User: The target is Arabidopsis thaliana chloroplastic GCN5-related N-acetyltransferase 10 (GNAT10): CASTESLTSLTQNNAAEIELKYLVSQHGWDVRRLNRDDEDEIRRVSLVQAEAFHIPLALFDDFFFMFFQAEVLSALLYKLKNSPPDRYACLVAEQTSETETLSSSSVVGVVDVTAQTESSVLRYFPGVEEYLYVSGLAVSKSQRRKKMASTLLKACDVLCYLWGFKLLALRAYEDDAAARNLYSNAGYSVVETDPLWTSTWIGRKRRVLMSKRFS

The starting minibinder is: DPEARELAWEALELMSEGEFEEALEILDEAIKINPENAKAYLRKGIVLALMGRHDEAVRAFERAVEVAPTDPLAKLALEIAKEALE

Co-folded model of the target and the binder:
């Protein structure tokens, strides 16, 4: 019998490593940080990110999508190399495996979390010097999107706690009711809508700043 | 040019996050600072094409070919964008 304390110590170290590996596991989805040493995973993540923002005009082309994905990959690599590990994370979602499979990754959802100090947000939160910004939430079309997205957002909460931040913020388009409902159900509240004059751009949509505070 | 580098990074980050309208604003600023910036025109064309604004994408790619006439990427991008108008 490893003593209870010895087993607890090893188990807590292993559990802490396992918990840090998987921040949230719920609804059939496991969410963890992107493995920055896994080049195949980084490319897969950049594909998920690029596909989420691609409107499929299928005739249009593999070339432009490949170009866009290359730019997305470049941005991801830059952030991974140049951001401290407690100020940026790319969170990835994969299906919970019921077998002890080696699952070389079928990442199908992602979200970025970045520490920021932008005055456009902080002006609404006196006494807050920095916050975590949630962006780039992207889930594959072929998966159960709401539960995956909500699990990704819960993982953002976990990071917020682990990194010692008290405020999460994001922006959603005003006319995207599904996204706004998703964020509202995740505990985000509306703070501010883009100024009315920004809607005078043809094709420019107004966005809503939403936030979630922690005590 | 530090300002040009900051704008390029900002545009790239906005593109990667799907903030296409904001990316276009930054790319236009980069073009204003350096009208010979072929990469900025290419990125602008890509963003416009992804948004379905194909007429504007063609014009951006035409400018990319003008400023970098030996760049096969710019020429190919223009050809593909013109096909999307059909």
């Amino acid at each position: 019998c490893a003593s209870t304390e010895s087993l607890t110590s090893l188990t807590q170290n292993n559990a802490a490593e396992i918990e840090l590996k998987y921040l949230v596991s719920q609804h059939g989805w496991d969410v963890r940080r992107l493995n920055r040493d896994d080049e195949d995973e980084i490319r897969r993540v950049s594909l998920v990110q690029a596909e989420a923002f691609h409107i499929p005009l299928a005739l249009f082309d593999d070339f432009f999508f490949m170009f866009f994905q290359a730019e997305v990959l470049s941005a991801l690599l830059y952030k991974l190399k140049n951001s401290p590990p407690d100020r940026y994370a790319c969170l990835v979602a994969e299906q919970t495996s019921e077998t002890e499979t080696l699952s070389s990754s079928s990442v199908v959802g992602v979200v970025d979390v970045t520490a920021q100090t932008e005055s456009s947000v902080l002006r609404y939160f006196p006494g807050v010097e920095e916050y975590l910004y949630v962006s780039g939430l992207a889930v594959s079309k072929s998966q159960r999107r709401k539960k995956m997205a909500s699990t990704l957002l819960k993982a953002c909460d976990v990071l917020c706690y682990l990194w010692g931040f008290k405020l999460l913020a994001l922006r959603a388009y005003e006319d995207d009711a599904a996204a706004r409902n998703l964020y509202s159900n995740a505990g985000y509240s509306v703070v501010e809508t883009d100024p009315l004059w920004t809607s005078t751009w043809i094709g420019r949509k107004r966005r809503v700043l939403m936030s979630k505070r922690f005590s | 040019d530090p300002e040009a580098r900051e704008l390029a990074w900002e545009a790239l980050e906005l593109m990667s996050e799907g903030e296409f309208e904001e990316a276009l604003e930054i790319l236009d600023e980069a073009i204003k600072i350096n009208p010979e910036n072929a990469k900025a025109y290419l990125r602008k064309g890509i963003v416009l094409a992804l948004m379905g604004r194909h007429d504007e994408a063609v014009r951006a790619f035409e400018r990319a070919v003008e400023v970098a006439p030996t760049d096969p990427l710019a020429k190919l991008a223009l050809e593909i964008a013109k096909e999307a108008l059909e």

Expert: All structures and binding effects discussed here are predicted by computation rather than measured in a laboratory.

User: What does Ser16Met/Ile46Leu do to the binder?

Expert: It is predicted to improve binding, and becomes the template for further mutations. In helix 1, Met16 keeps serine's contact with target Val72 and also reaches Phe53. In helix 3, Leu46 meets the same target residues as isoleucine: Phe64, Phe67 and Phe68. Better hydrophobic packing is plausible, but neither mutation can be credited alone.

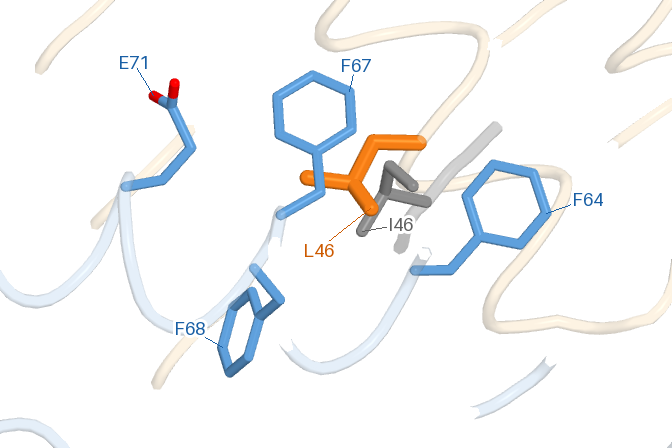
Ile46Leu beside target Phe64, Phe67, Phe68 and Glu71, with the old side chain gray, the new orange and target residues blue. The close-ups each come from a single predicted structure, whose polar contacts are dashed; the discussion ignores those that don't recur across predictions.

User: What about Leu76Phe?

Expert: Predicted binding is weaker, so Leu76 stays. Both side chains rest against target Phe63 from helix 5. The larger ring finds no new partner, while binder Leu46 loses target Phe64, suggesting that the bulk disturbs nearby packing.

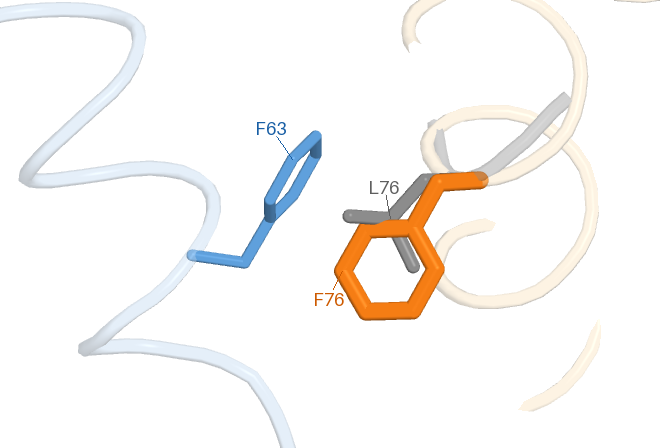
Leu76Phe beside target Phe63, with the old binder laid onto the new pose.

User: How does Met16Asn fare?

Expert: It underperforms in silico, and the template keeps Met16. Asparagine hydrogen-bonds to target Asp112 but gives up methionine's packing against Phe53 and Val72. That bond apparently does not repay the lost nonpolar contact.

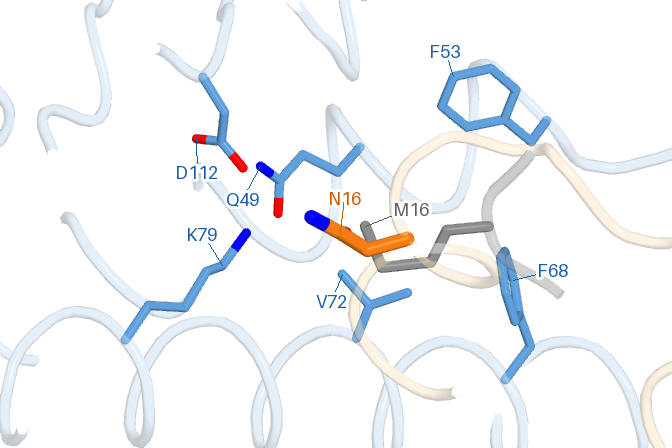
Met16Asn with target Phe53, Val72 and Asp112.

User: And Met16Lys?

Expert: This is a predicted gain, and Lys16 enters the template. It loses target Phe53 but keeps Val72, adds Gln49 and Ala75, and forms a salt bridge with Asp112. Lysine may suit this site because its hydrocarbon stem can pack while its charged tip reaches the acid.

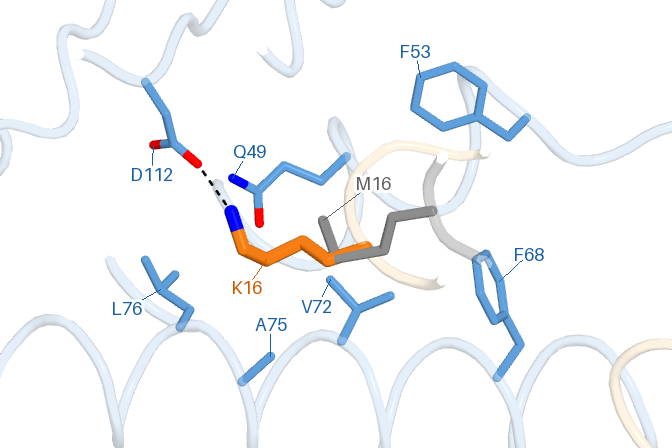
Met16Lys among target Gln49, Phe53, Val72, Ala75 and Asp112.

User: What happens with Met15Phe/Lys16Ser?

Expert: The calculation disfavors it, leaving the template unchanged. Binder Met15 lies against target Phe68 and Glu71, whereas the more rigid phenylalanine only grazes Phe68. Ser16 retains just target Val72, losing the salt bridge. Either mutation could contribute.

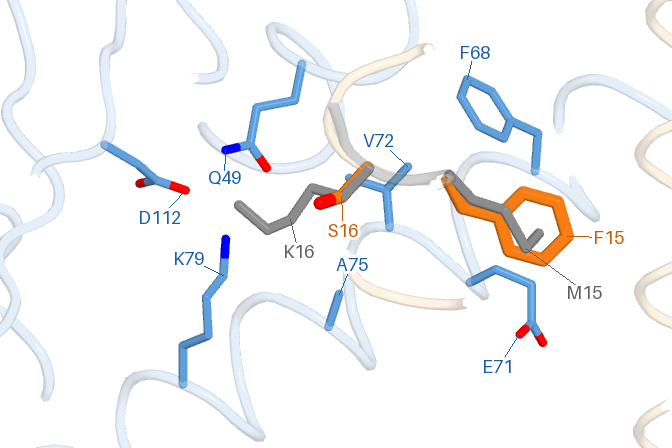
Met15Phe/Lys16Ser near target Phe68, Glu71, Val72 and Asp112.

User: What about Lys16Ser/Glu25Ala?

Expert: It gives a slight predicted gain and becomes the template. Ser16 again keeps only target Val72, and Ala25 in helix 2 gives up glutamate's salt bridge to target Arg204. These lost contacts do not explain the gain, but Lys16 is evidently dispensable in this mutant.

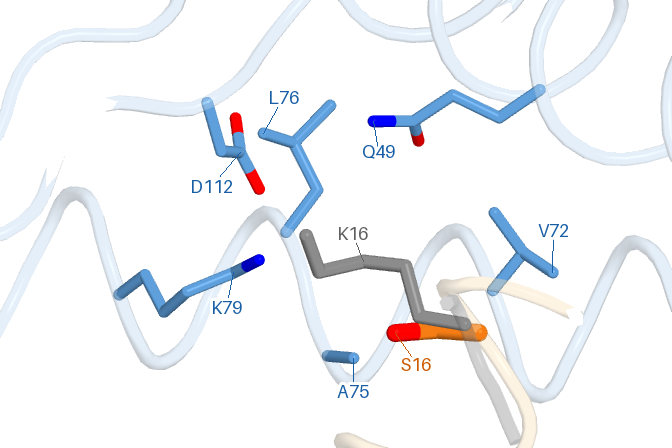
Lys16Ser with target Gln49, Val72, Ala75 and Asp112.

User: How does Ser16Leu/Ala25Glu compare?

Expert: It is predicted to impair binding and is set aside. Leu16 touches target Phe68 as well as Val72, but Glu25, like alanine, finds no stable partner. The binder shifts, and its Glu17 loses a hydrogen bond to target Ser135. That rearrangement may outweigh the extra packing.

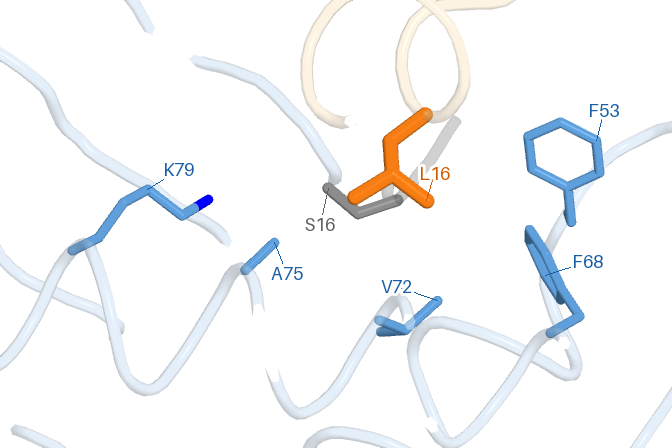
Ser16Leu near target Phe53, Phe68 and Val72.

User: And Glu22Gln/Ile80Asp?

Expert: The predicted loss is large, so the template stands. In helix 2, Gln22 loses glutamate's contact with target Arg204 and salt bridge to Arg207. In helix 5, Asp80 remains against target Phe63 and Phe64 but loses isoleucine's contact with Phe60. Placing a charge among aromatic rings is probably costly, since it must shed water, though this cannot be separated from the broken salt bridge.

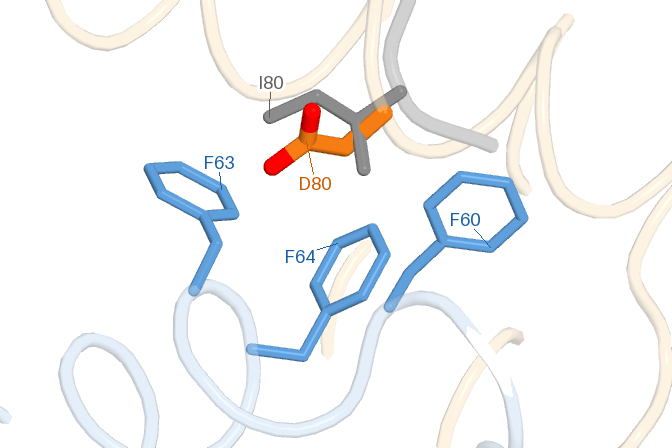
Ile80Asp against target Phe60, Phe63 and Phe64.

User: What does Glu13Leu/Ala25Glu do?

Expert: Predicted binding is slightly stronger, and both mutations carry forward. Binder Glu13 only brushes target Lys79, while leucine lies against Ala75, Tyr78 and Lys79. This time Glu25 regains the salt bridge to target Arg204 that alanine cannot make. Either addition could help.

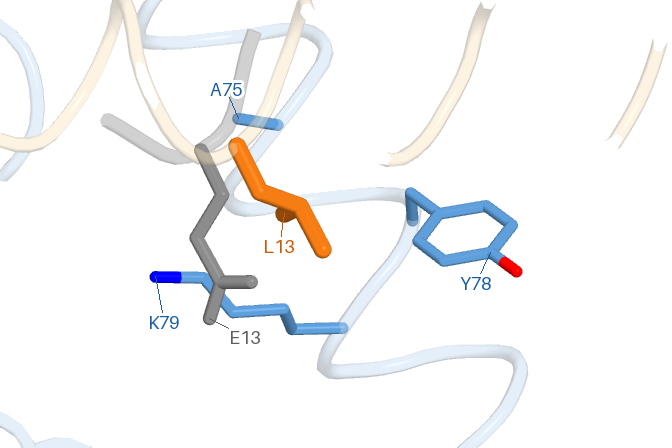
Glu13Leu beside target Ala75, Tyr78 and Lys79.

User: What about Leu13Glu/Leu46Met?

Expert: This mutant underperforms by a wide margin in silico and is dropped. Glu13 keeps none of leucine's target contacts. Met46 holds target Phe67 and Phe68 but trades Phe64 for Glu71. A branched side chain may fit that aromatic cluster better, although the paired mutations leave the cause uncertain.

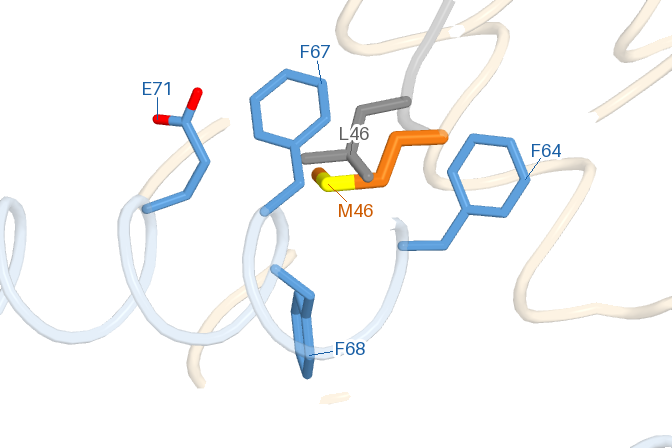
Leu46Met among target Phe64, Phe67, Phe68 and Glu71.

User: How does Leu13Tyr/Glu22Val fare?

Expert: Predicted binding is essentially unchanged, and the template stays. Tyr13 leaves leucine's patch and only skims target Tyr133 and Ser135. Val22 loses the salt bridge to target Arg207 and hardly reaches Arg204. Binder Trp9 picks up target Ala75 and Lys79, which may compensate.

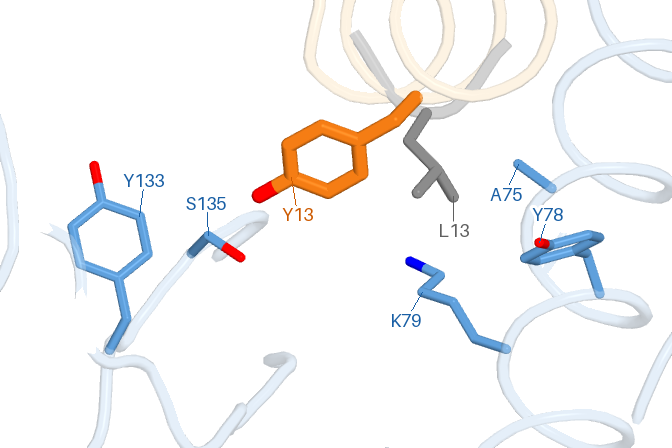
Leu13Tyr with target Ala75, Tyr78, Lys79, Tyr133 and Ser135.

User: And Leu13Glu/Glu21Trp?

Expert: The calculation slightly favors it, making it the template. Glu13 exchanges leucine's packing for a glancing contact with target Lys79. In helix 2, Glu21 meets only target Arg204, whereas tryptophan spreads across Tyr173 and the loop residues Trp201, Gly203 and Arg204. The broad ring plausibly offsets the packing lost at binder position 13.

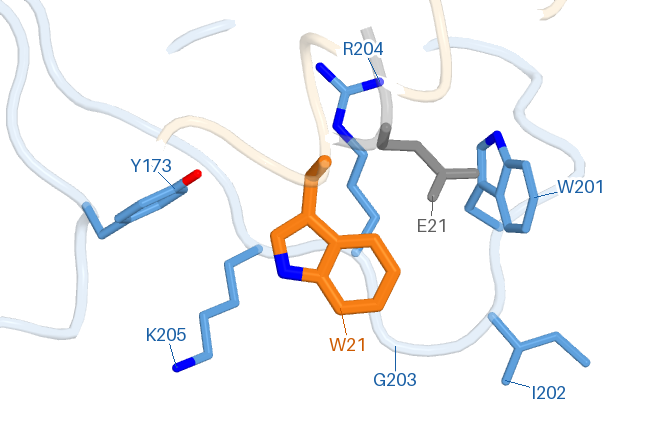
Glu21Trp against target Tyr173, Trp201, Gly203 and Arg204.

User: What happens with Trp21Glu/Leu50Met?

Expert: It is a predicted loss, so neither mutation is kept. Glu21 hydrogen-bonds to target Tyr173 and still touches Arg204, but loses Trp201 and Gly203. In helix 3, Met50 adds target His54 to leucine's Phe64 and Phe68. Reduced coverage of the target loop is a likely cause, though methionine may also fit less well.

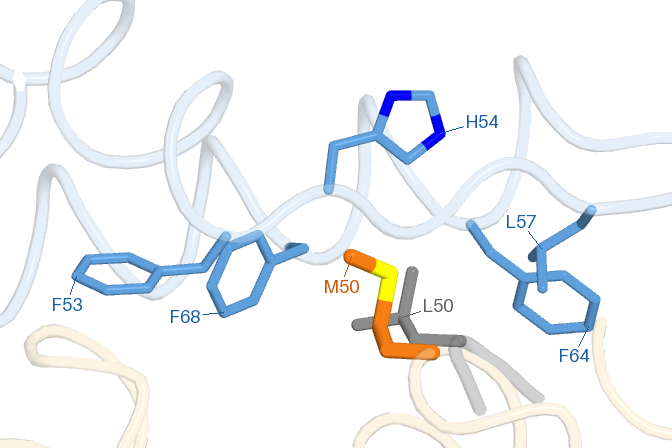
Leu50Met near target His54, Phe64 and Phe68.

User: What about Ala49Met/Met51Lys?

Expert: It outperforms the template in silico and replaces it. In helix 3, Met49 keeps alanine's contact with target Phe64 and extends to Leu57 in a loop. Binder Met51 has no lasting partner, and lysine there only grazes target Ile55. The contacts point toward added hydrophobic packing by Met49, but no mutant isolates it.

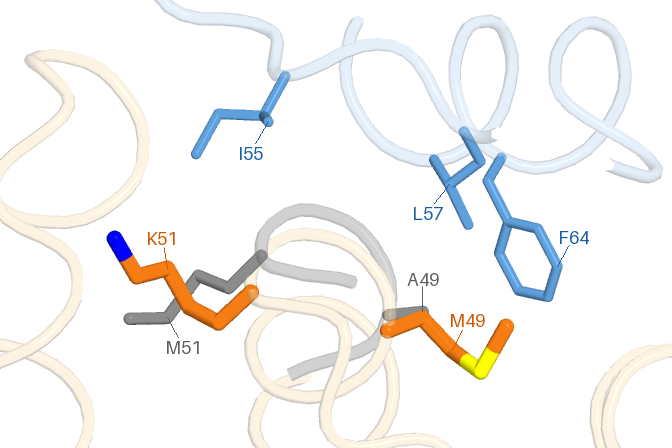
Ala49Met/Met51Lys beside target Ile55, Leu57 and Phe64.

User: Which design is best overall?

Expert: The template carrying Glu21Trp/Ile46Leu/Ala49Met/Met51Lys has far stronger predicted binding than the start, with a confidently modelled interface. Its sequence is: DPEARELAWEALELMSEGEFWEALEILDEAIKINPENAKAYLRKGLVLMLKGRHDEAVRAFERAVEVAPTDPLAKLALEIAKEALE

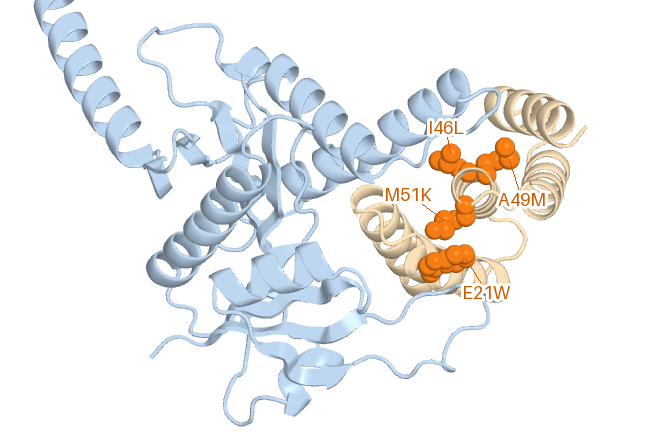
The whole final complex, with the target pale blue, the binder pale orange and side chains that differ from the start as orange spheres.

User: What does this target want from a binder?

Expert: The predictions favor a hydrophobic face over target Phe60, Phe63, Phe64, Phe67 and Phe68. The binder supplies it mostly through aliphatic side chains: Leu42, Leu46, Met49 and Leu50 in helix 3, and Leu73, Leu76 and Ile80 in helix 5.

At the target loop around Trp201, they lean toward a broad aromatic residue at binder position 21. Nearby, binder Glu19, Glu22 and Glu25 pair with target Arg204 or Arg207, although some mutants lose Glu22 or Glu25 without a net predicted cost. In helix 1, binder Trp9, Leu12 and Met15 line the target helix from Glu71 to Tyr78. At binder position 16, lysine is favored over methionine and methionine over asparagine, yet serine serves in the best design.

The calculations argue against phenylalanine at binder position 76 and asparagine at 16. Paired mutants also suggest, less conclusively, avoiding aspartate at 80, methionine at 46, phenylalanine at 15 and leucine at 16.